# Mutating a minibinder against ribonuclease H

Our target is ribonuclease H from Pseudomonadota: MDDTTAAPAASGSGPFVVSTDGASKGNPGPSGWGVVLLEAGVVKFAGGGFIGSQTNQVAELVAAIEGLSRVPEGAQVELQSDSQYTLKGLTEWRAGWERNGWRNSTGGPVANKEYWQRLFALADKRKVTTRKVKGHSGDPLNERADALANKGVASRAALVLE

Our starting minibinder is: MSEIERILYEIKKDIEEAIEEVEAAMQKAKAAIKLTSGKKLKKALKDVLQGLIGIDADLFNAKFKTVMAIDAAKKQ

Predicted starting complex, target first:
Amino acid sequence: MDDTTAAPAASGSGPFVVSTDGASKGNPGPSGWGVVLLEAGVVKFAGGGFIGSQTNQVAELVAAIEGLSRVPEGAQVELQSDSQYTLKGLTEWRAGWERNGWRNSTGGPVANKEYWQRLFALADKRKVTTRKVKGHSGDPLNERADALANKGVASRAALVLE
Amino acid sequence: MSEIERILYEIKKDIEEAIEEVEAAMQKAKAAIKLTSGKKLKKALKDVLQGLIGIDADLFNAKFKTVMAIDAAKKQ
Repeated sequence: MDDTTAAPAASGSGPFVVSTDGASKGNPGPSGWGVVLLEAGVVKFAGGGFIGSQTNQVAELVAAIEGLSRVPEGAQVELQSDSQYTLKGLTEWRAGWERNGWRNSTGGPVANKEYWQRLFALADKRKVTTRKVKGHSGDPLNERADALANKGVASRAALVLE
Repeated sequence: MSEIERILYEIKKDIEEAIEEVEAAMQKAKAAIKLTSGKKLKKALKDVLQGLIGIDADLFNAKFKTVMAIDAAKKQ
């Protein structure tokens, strides 16, 4: 078990680029995450893992959490994802949720609140910018993250490496 | 494709169109805020924008639940 992120797969101060992608076979269904982390253009981590039966949305959030957790605190990092859900939460929805006590527009609880709170805590300890990529666009880092997420699902292992 | 699957795909398309309209309204609200110097009006416009942002997030959740329902329908 590797709960220390060996933890900071990267040890320098950056700049960092992290590509993340989630995968699931069904929604919900067997799910995984994939991460490729670069420091100054050099791959420092490329891996994925299985996370049991989850929704697509949870898989994407877990991928971002796994990615940012491997970036040293205080570092500048560009988070690359094809998940509008993940990126809009980070750039658009967060402030409203925190101001209104994590309630949606009908007064019910915001979905996936605990995953969002973990992601926001990780982001707050870094200097995060975001970049939206299109899935299957030929973006090499996104394709690698996608493959690693699927490798996680297929292996059913908590951690697989590229 | 079953009739239920077809209906669910139509619902998903309608939600996607609603997201586009809400996001366009959000951009208009942001523009109006930049044009406003009055304190009361700026607060009112920020309240409008906040409401739209909440709806945008809820529409994304509704879309995802529709996708889950499509997956369930395919398994029948």

Every structure and binding effect we discuss is computed, and none is measured.

## I55L and D56L

The predicted effect of I55L and D56L is that binding gets much weaker than for the template, our best design so far, which is initially the starting sequence. Binder Ile55 has no lasting contact, but Asp56 forms a salt bridge with target Lys88 and a hydrogen bond with target Trp93. Leucine can make neither, which may be why no reliable binding mode emerges.

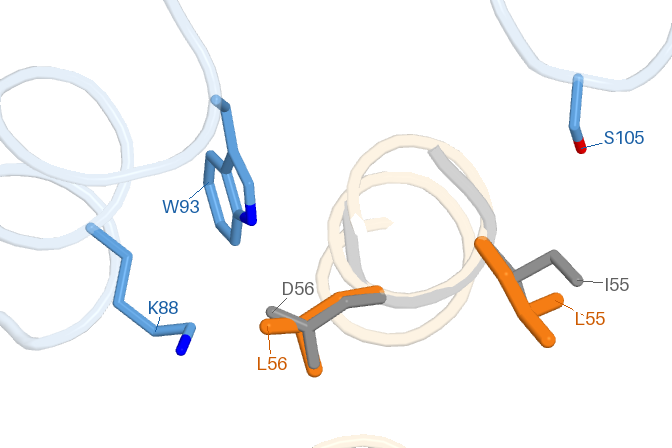
D56L and I55L are overlaid on the template pose near target Lys88, Trp93 and Ser105, with old side chains gray, new ones orange and target residues blue. Here and below, any dashes link polar atoms that lie close in one sampled model; a bond that most other predictions lack is treated as absent in the text.

## M26F, Q50K and D71R

Introducing M26F, Q50K and D71R is expected to lower binding sharply, leaving the binder's placement uncertain. In the template, Met26 grazes target Glu92, Gln50 hydrogen-bonds to target Arg99, and Asp71 to the backbone of target Asn27. Lysine could repel Arg99, and arginine cannot accept a hydrogen bond as aspartate does.

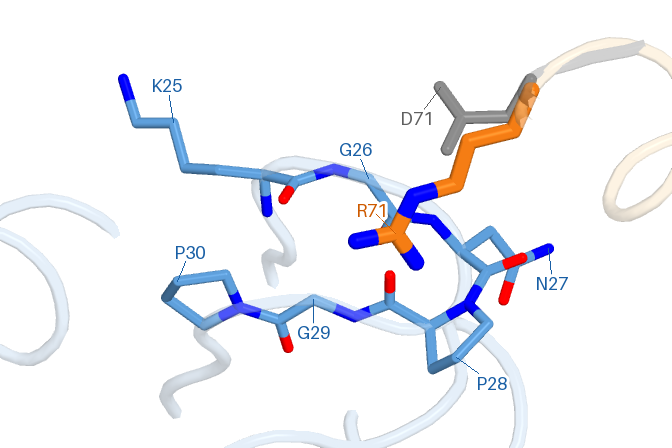
D71R is overlaid on the template pose beside target Lys25 through Pro30.

## K30F and M68H

For the K30F, M68H design, the predicted result is a large loss of binding, with no dependable complex. Phenylalanine cannot keep binder Lys30's salt bridge to target Glu92. Histidine, stiffer and more polar, may fit poorly where binder Met68 rests against target Asn27 and Thr55.

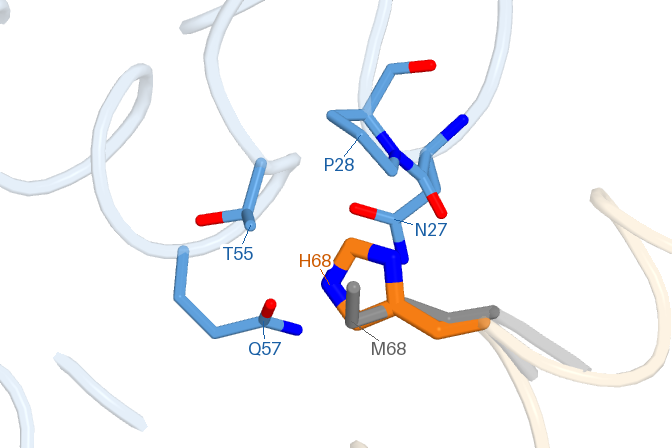
M68H is overlaid on the template pose near target Asn27, Pro28, Thr55 and Gln57.

## D56V, A57F and D71T

Together, D56V, A57F and D71T are a heavy predicted loss for binding. The binder gives up the aspartates that engage target Lys88, Trp93 and Asn27, and a large ring replaces Ala57, which nestles against target Trp93 and Trp97. Crowding is plausible, but we have no trustworthy arrangement in which to check it.

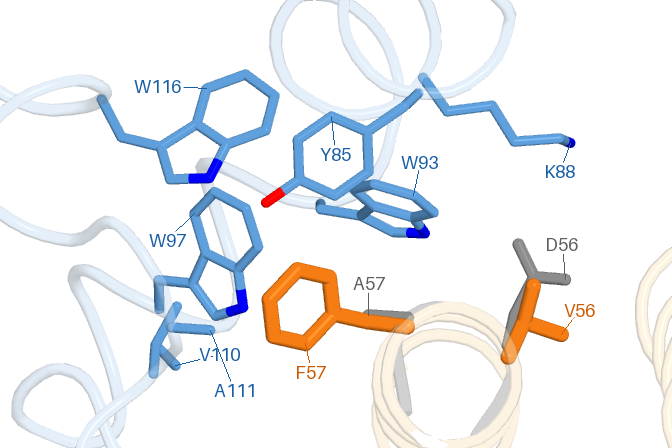
A57F and D56V are shown with target residues including Lys88, Trp93 and Trp97.

## M68K and D71N

In silico, the affinity of the M68K, D71N design declines relative to the template. Binder Lys68 lies against target Pro28, whereas methionine meets target Asn27 and Thr55. Binder Asn71 loses the hydrogen bond to the Asn27 backbone. Both mutations seem to loosen the hold on this target loop.

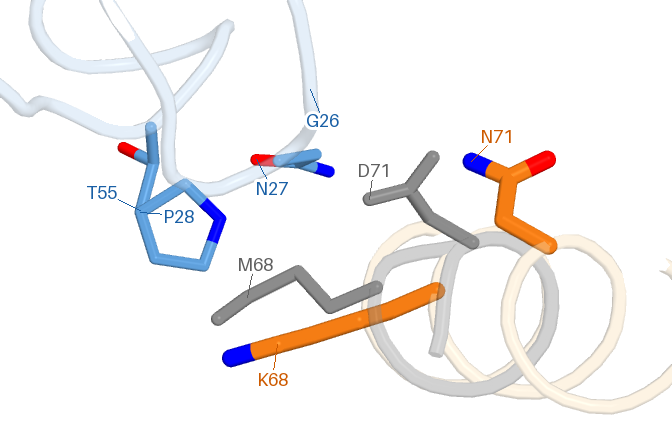
M68K and D71N are shown with target Gly26, Asn27, Pro28 and Thr55.

## G54Y and D58A

With G54Y and D58A on the binder, modelled affinity decreases steeply and the docking is unresolved. Binder Asp58 sits against target Asn104 and Ser105, hydrogen-bonding to the serine's side chain and backbone, which alanine cannot do. Tyrosine also adds bulk at binder Gly54, which has no persistent contact.

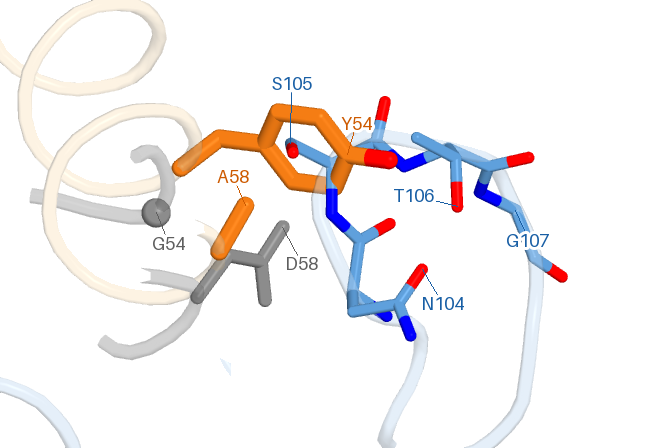
D58A and G54Y are overlaid on the template pose beside target Asn104 through Gly107.

## I53A and D58N

The predicted effect of I53A and D58N is far weaker binding, without a settled position on the target. Alanine removes most of the hydrophobic surface that binder Ile53 offers target Trp93. Asparagine keeps the size of binder Asp58 but swaps an acceptor oxygen for a donor group, which may suit target Ser105 less well.

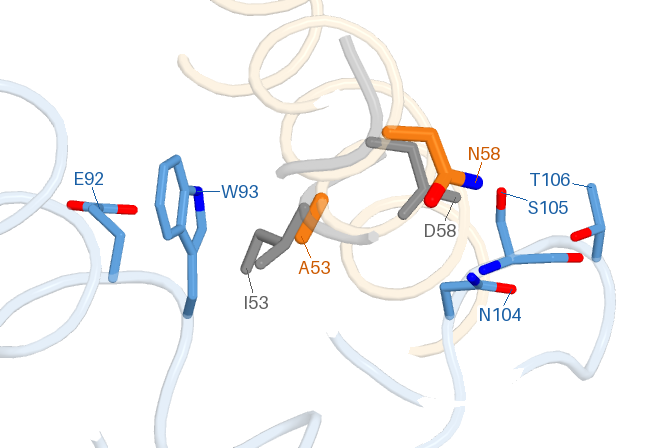
I53A and D58N are overlaid on the template pose near target Glu92, Trp93, Asn104 and Ser105.

## Q50T, D56M and D58S

Introducing Q50T, D56M and D58S is predicted to lower binding greatly, and no credible complex results. Threonine and serine may be too short for the binder's hydrogen bonds to target Arg99 and Ser105, while methionine has no charge to offer target Lys88. We cannot apportion the loss among them.

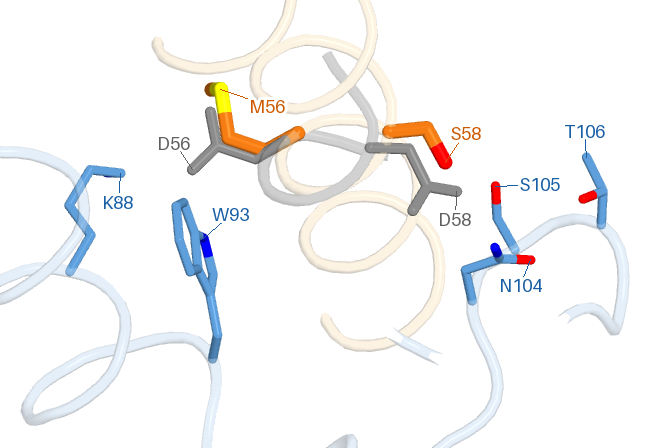
D58S and D56M are overlaid on the template pose near target Lys88, Trp93, Asn104 and Ser105.

## K30L and F60M

When we examine K30L with F60M, computed binding is weaker, and the binder docks differently. In the template, Lys30 pairs with target Glu92, and Phe60 lies against target Gln84, Lys88 and Trp93. Now binder Leu30 skims target Lys25 and Gly26, while binder Met60 meets target Ala147 and Asn150. The lost charge or the lost ring, or both, may help set the original orientation.

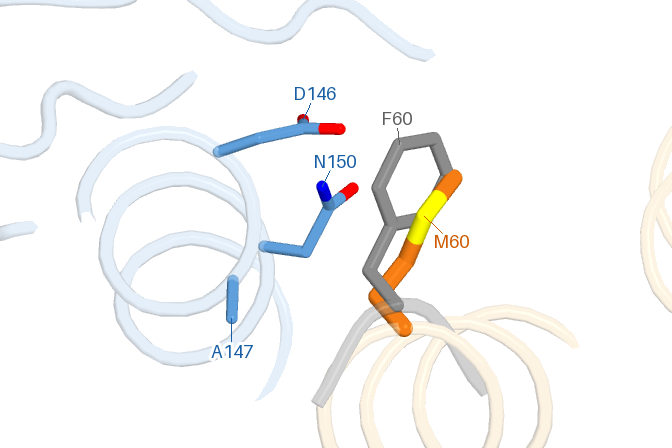
F60M is shown with target Asp146, Ala147 and Asn150, with the old binder overlaid on the new pose.

## D58E and F64L

The pair D58E and F64L is a major predicted loss for binding, with no well-defined placement. Glutamate keeps binder Asp58's charge but may overshoot target Ser105. Leucine offers less surface than binder Phe64, whose ring rests against target Gln57 and Tyr85.

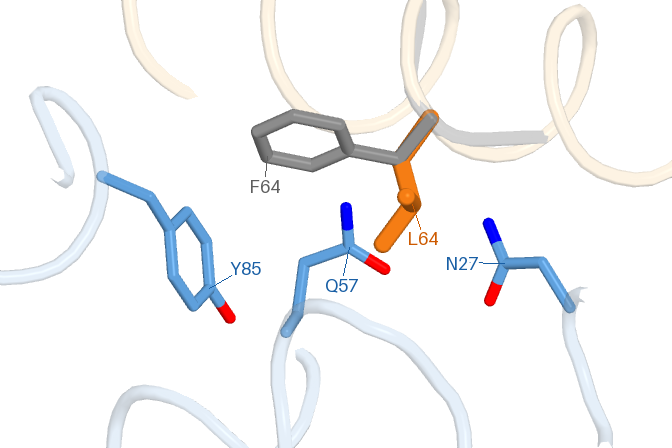
F64L is overlaid on the template pose near target Asn27, Gln57 and Tyr85.

## E23M and N61H

In silico, affinity falls far below the template's with E23M and N61H, and the binding mode becomes unclear. Methionine cannot form binder Glu23's salt bridge to target Lys88. Binder Asn61 only brushes target Ala111, so the missing charge is the easier explanation, though histidine's bulk could contribute.

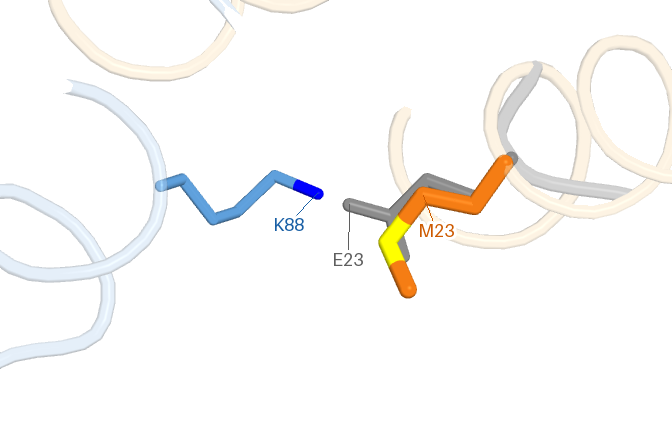
E23M is overlaid on the template pose beside target Lys88.

## E23P and N61S

Put E23P and N61S on the binder, and expected affinity decreases drastically, with no convincing docking. The acid facing target Lys88 is again gone, and proline may distort the binder's first helix. Serine shortens a binder side chain that has only marginal contact with target Ala111.

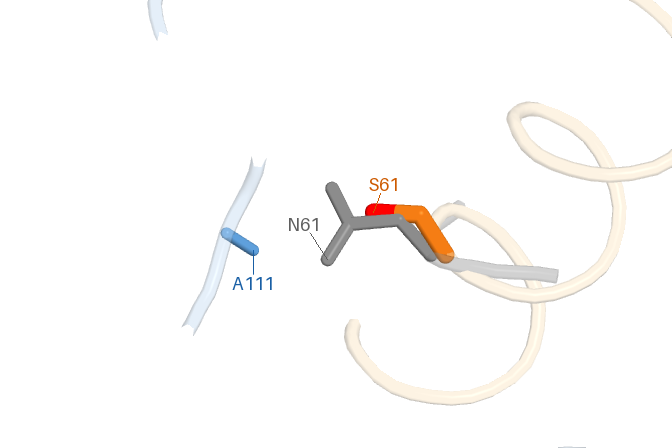
N61S is overlaid on the template pose beside target Ala111.

## A57P and F64E

The expected effect of A57P and F64E is that binding gets much stronger. Binder Pro57 meets target Trp93 and Trp97, just as alanine does. Binder Glu64 gives up phenylalanine's contact with target Tyr85 but stays against target Gln57. It also hydrogen-bonds to target Asn27 and Thr55, and to the backbone of target Asn56 and Gln57.

Why might an acid suit this spot? A carboxylate can accept hydrogen bonds from several donors at once, and a phenyl ring leaves that opportunity unused. Nearby, the backbone of binder Phe60 gains a hydrogen bond to target Gln57, and binder Asp56 settles against target Lys88 and Trp93. Glu64 is the more plausible source of the gain, although we do not see it alone. Both mutations enter the template.

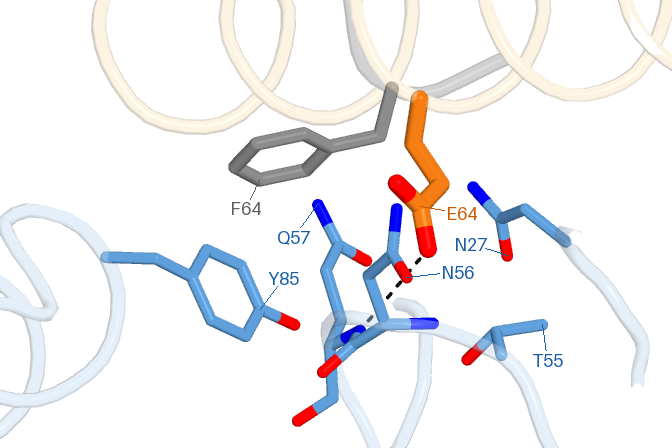
F64E is shown with target Asn27, Thr55, Asn56, Gln57 and Tyr85.

## I53F and M68Q

Introducing I53F and M68Q is expected to lower binding relative to this new template. Binder Phe53 only skims target Glu92 and Trp93, whereas isoleucine sits firmly against the tryptophan. Binder Gln68 keeps target Asn27 but loses methionine's contacts with target Pro28 and Thr55. The salt bridge from binder Lys30 to Glu92 also disappears, so the loss may be spread across the interface.

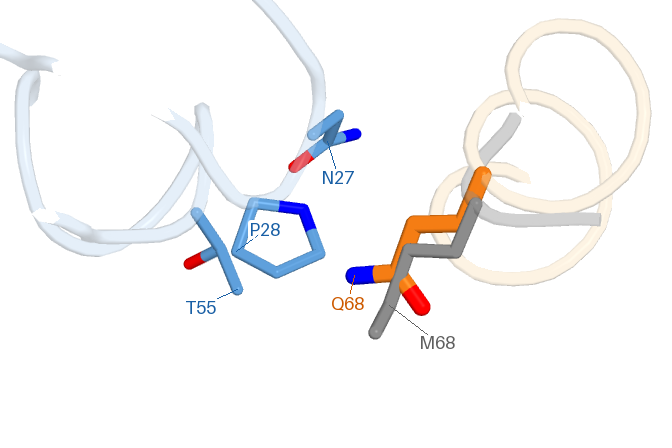
M68Q is shown with target Asn27, Pro28 and Thr55.

## E23L and M26I

For E23L with M26I, the computed result is a loss of binding. Binder Leu23 makes only glancing contact with target Lys88, where glutamate forms a salt bridge. Binder position 26 grazes target Glu92 either way. Every replacement of Glu23 has now accompanied a predicted loss, which suggests that its charge matters.

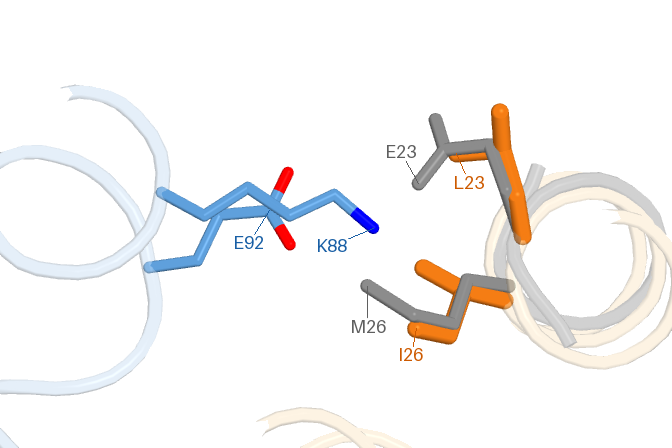
E23L and M26I are shown with target Lys88 and Glu92.

## M68L and D71N

M68L with D71N is a predicted loss for binding. Binder Leu68 keeps target Asn27 and Pro28 but lets go of target Thr55. Binder Asn71 retains the hydrogen bond to the Asn27 backbone, yet no longer lies snugly against target Gly26 and Asn27. Binder Glu64 also loses its bond to the backbone of target Gln57. Even conservative mutations appear to unsettle this region.

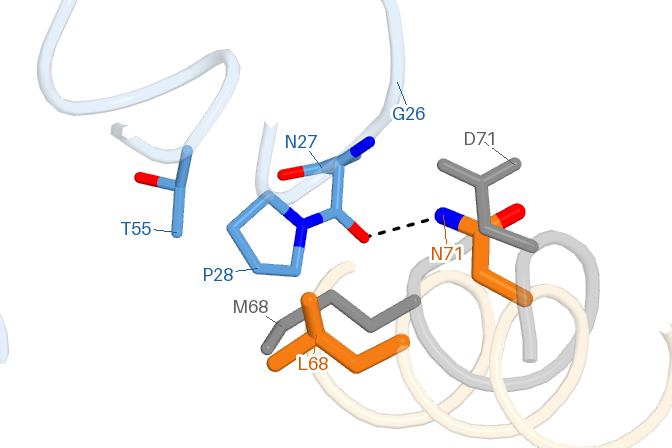
M68L and D71N are shown with target Gly26, Asn27, Pro28 and Thr55.

## P57A and V67E

In silico, affinity improves over the template with P57A and V67E. Binder Ala57 keeps target Trp93 but not Trp97. Binder Glu67 only brushes target Asn27 and Asn56, whereas valine rests against Asn27. Elsewhere, binder Glu23 gains close contact with target Lys88 as binder Asp56 loses it.

These contacts do not explain the gain. Alanine may relieve helical strain, and glutamate may suit the polar surroundings. We do learn that the proline is dispensable in this setting, and we carry both mutations forward.

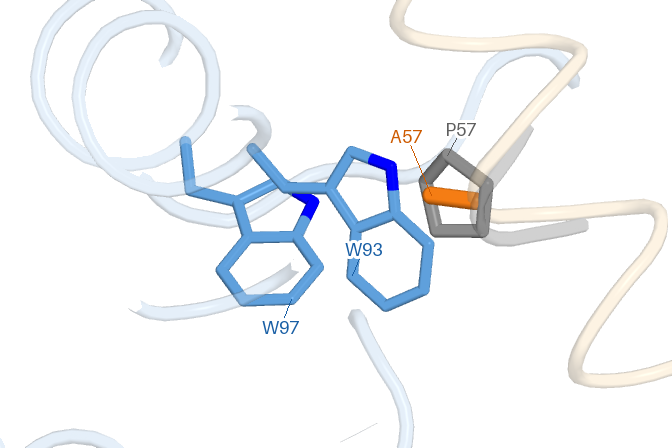
P57A is shown with target Trp93 and Trp97.

## V22T, M26I and I53F

With V22T, M26I and I53F on the binder, predicted affinity increases. Binder position 22 has no lasting target contact before or after. Binder Ile26 grazes target Glu92 and drops methionine's light touch on target Lys88. Binder Phe53 now lies against both Glu92 and target Trp93, where isoleucine engages only the tryptophan.

Binder Glu67 gains a hydrogen bond to target Asn27, and binder Asp56 closes on Lys88, though it also nears the like-charged Glu92. Binder Asp58 loses its bond to the backbone of target Ser105. The broader ring may help, but I53F and M26I each also appear in a design predicted to bind less well, so any benefit probably depends on context. All three mutations join the template.

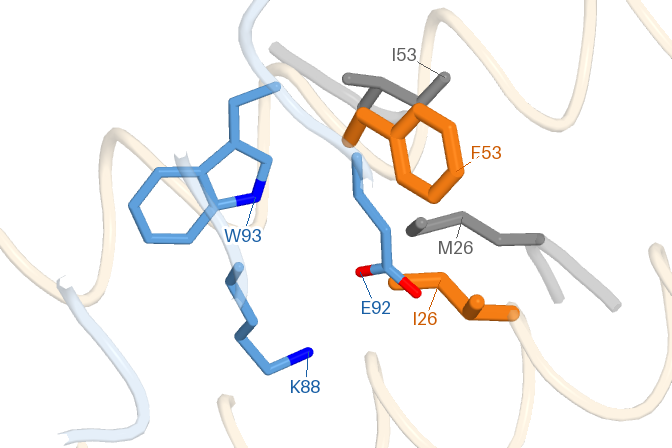
I53F and M26I are shown with target Lys88, Glu92 and Trp93.

## Q50Y, F60M and E67D

The modelled effect of Q50Y, F60M and E67D is that binding gets weaker. Binder Tyr50 trades glutamine's hydrogen bond to target Arg99 for contact with target Ala95, Gly96 and Arg99. Binder Met60 keeps phenylalanine's partners, while the shorter Asp67 loses its hydrogen bond to target Asn27.

Binder Asp47 gains a salt bridge with Arg99, and binder Asp58 regains the backbone of target Ser105, but these apparently do not compensate. The template stays as it is.

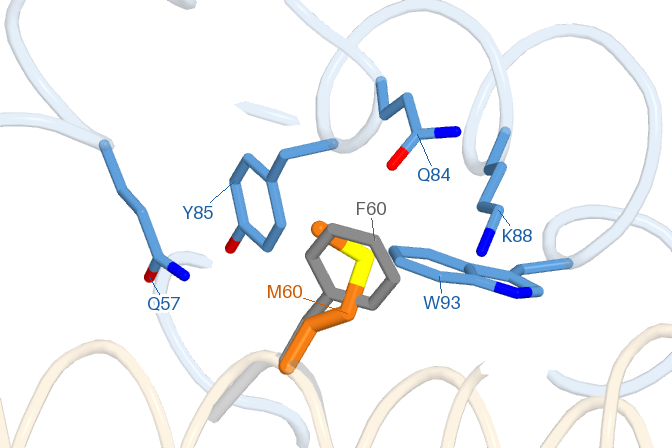
F60M is shown with target Gln57, Gln84, Tyr85, Lys88 and Trp93.

## What this target wants

Our best design carries V22T, M26I, I53F, F64E and V67E, with position 57 back at alanine. It has a confidently modelled interface and is predicted to bind far better than the start.

Its sequence is: MSEIERILYEIKKDIEEAIEETEAAIQKAKAAIKLTSGKKLKKALKDVLQGLFGIDADLFNAKEKTEMAIDAAKKQ

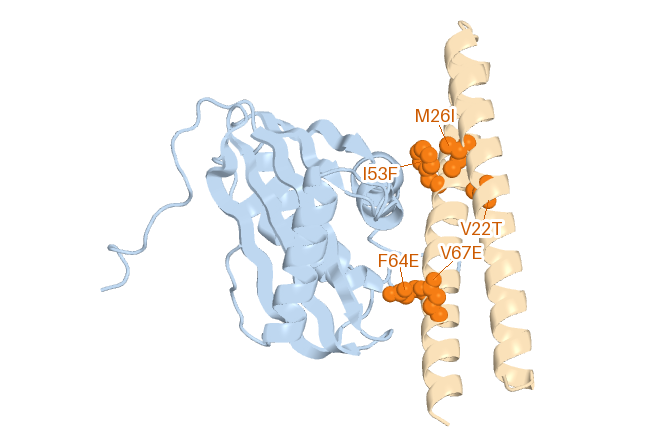
The final complex shows the target in pale blue and the binder in pale orange, with side chains that differ from the start as orange spheres.

The predictions favor a hydrophobic center on the binder's second helix. Phe53, a small Ala57 and Phe60 gather around target Trp93, with Phe60 also covering target Gln84, Tyr85 and Lys88. Around this center, they favor complementary charges: binder Glu23 and Asp56 for target Lys88, and binder Lys30 for target Glu92. Binder Gln50 and Asp58 supply hydrogen bonds to target Arg99 and Ser105.

Toward the end of that helix, they favor acids that accept hydrogen bonds. Binder Glu64 engages target Asn27 and Thr55 through Gln57, while binder Glu67 and Asp71 hold Asn27. Between them, binder Met68 provides a flexible, nonpolar cover for target Asn27, Pro28 and Thr55.

The predictions argue against removing the binder's charges at 23, 30, 56, 58 and 71, replacing Met68, putting a large ring at 57, or changing the reach of the acids at 58 and 67. Since these mutations always come in groups, each preference remains an inference.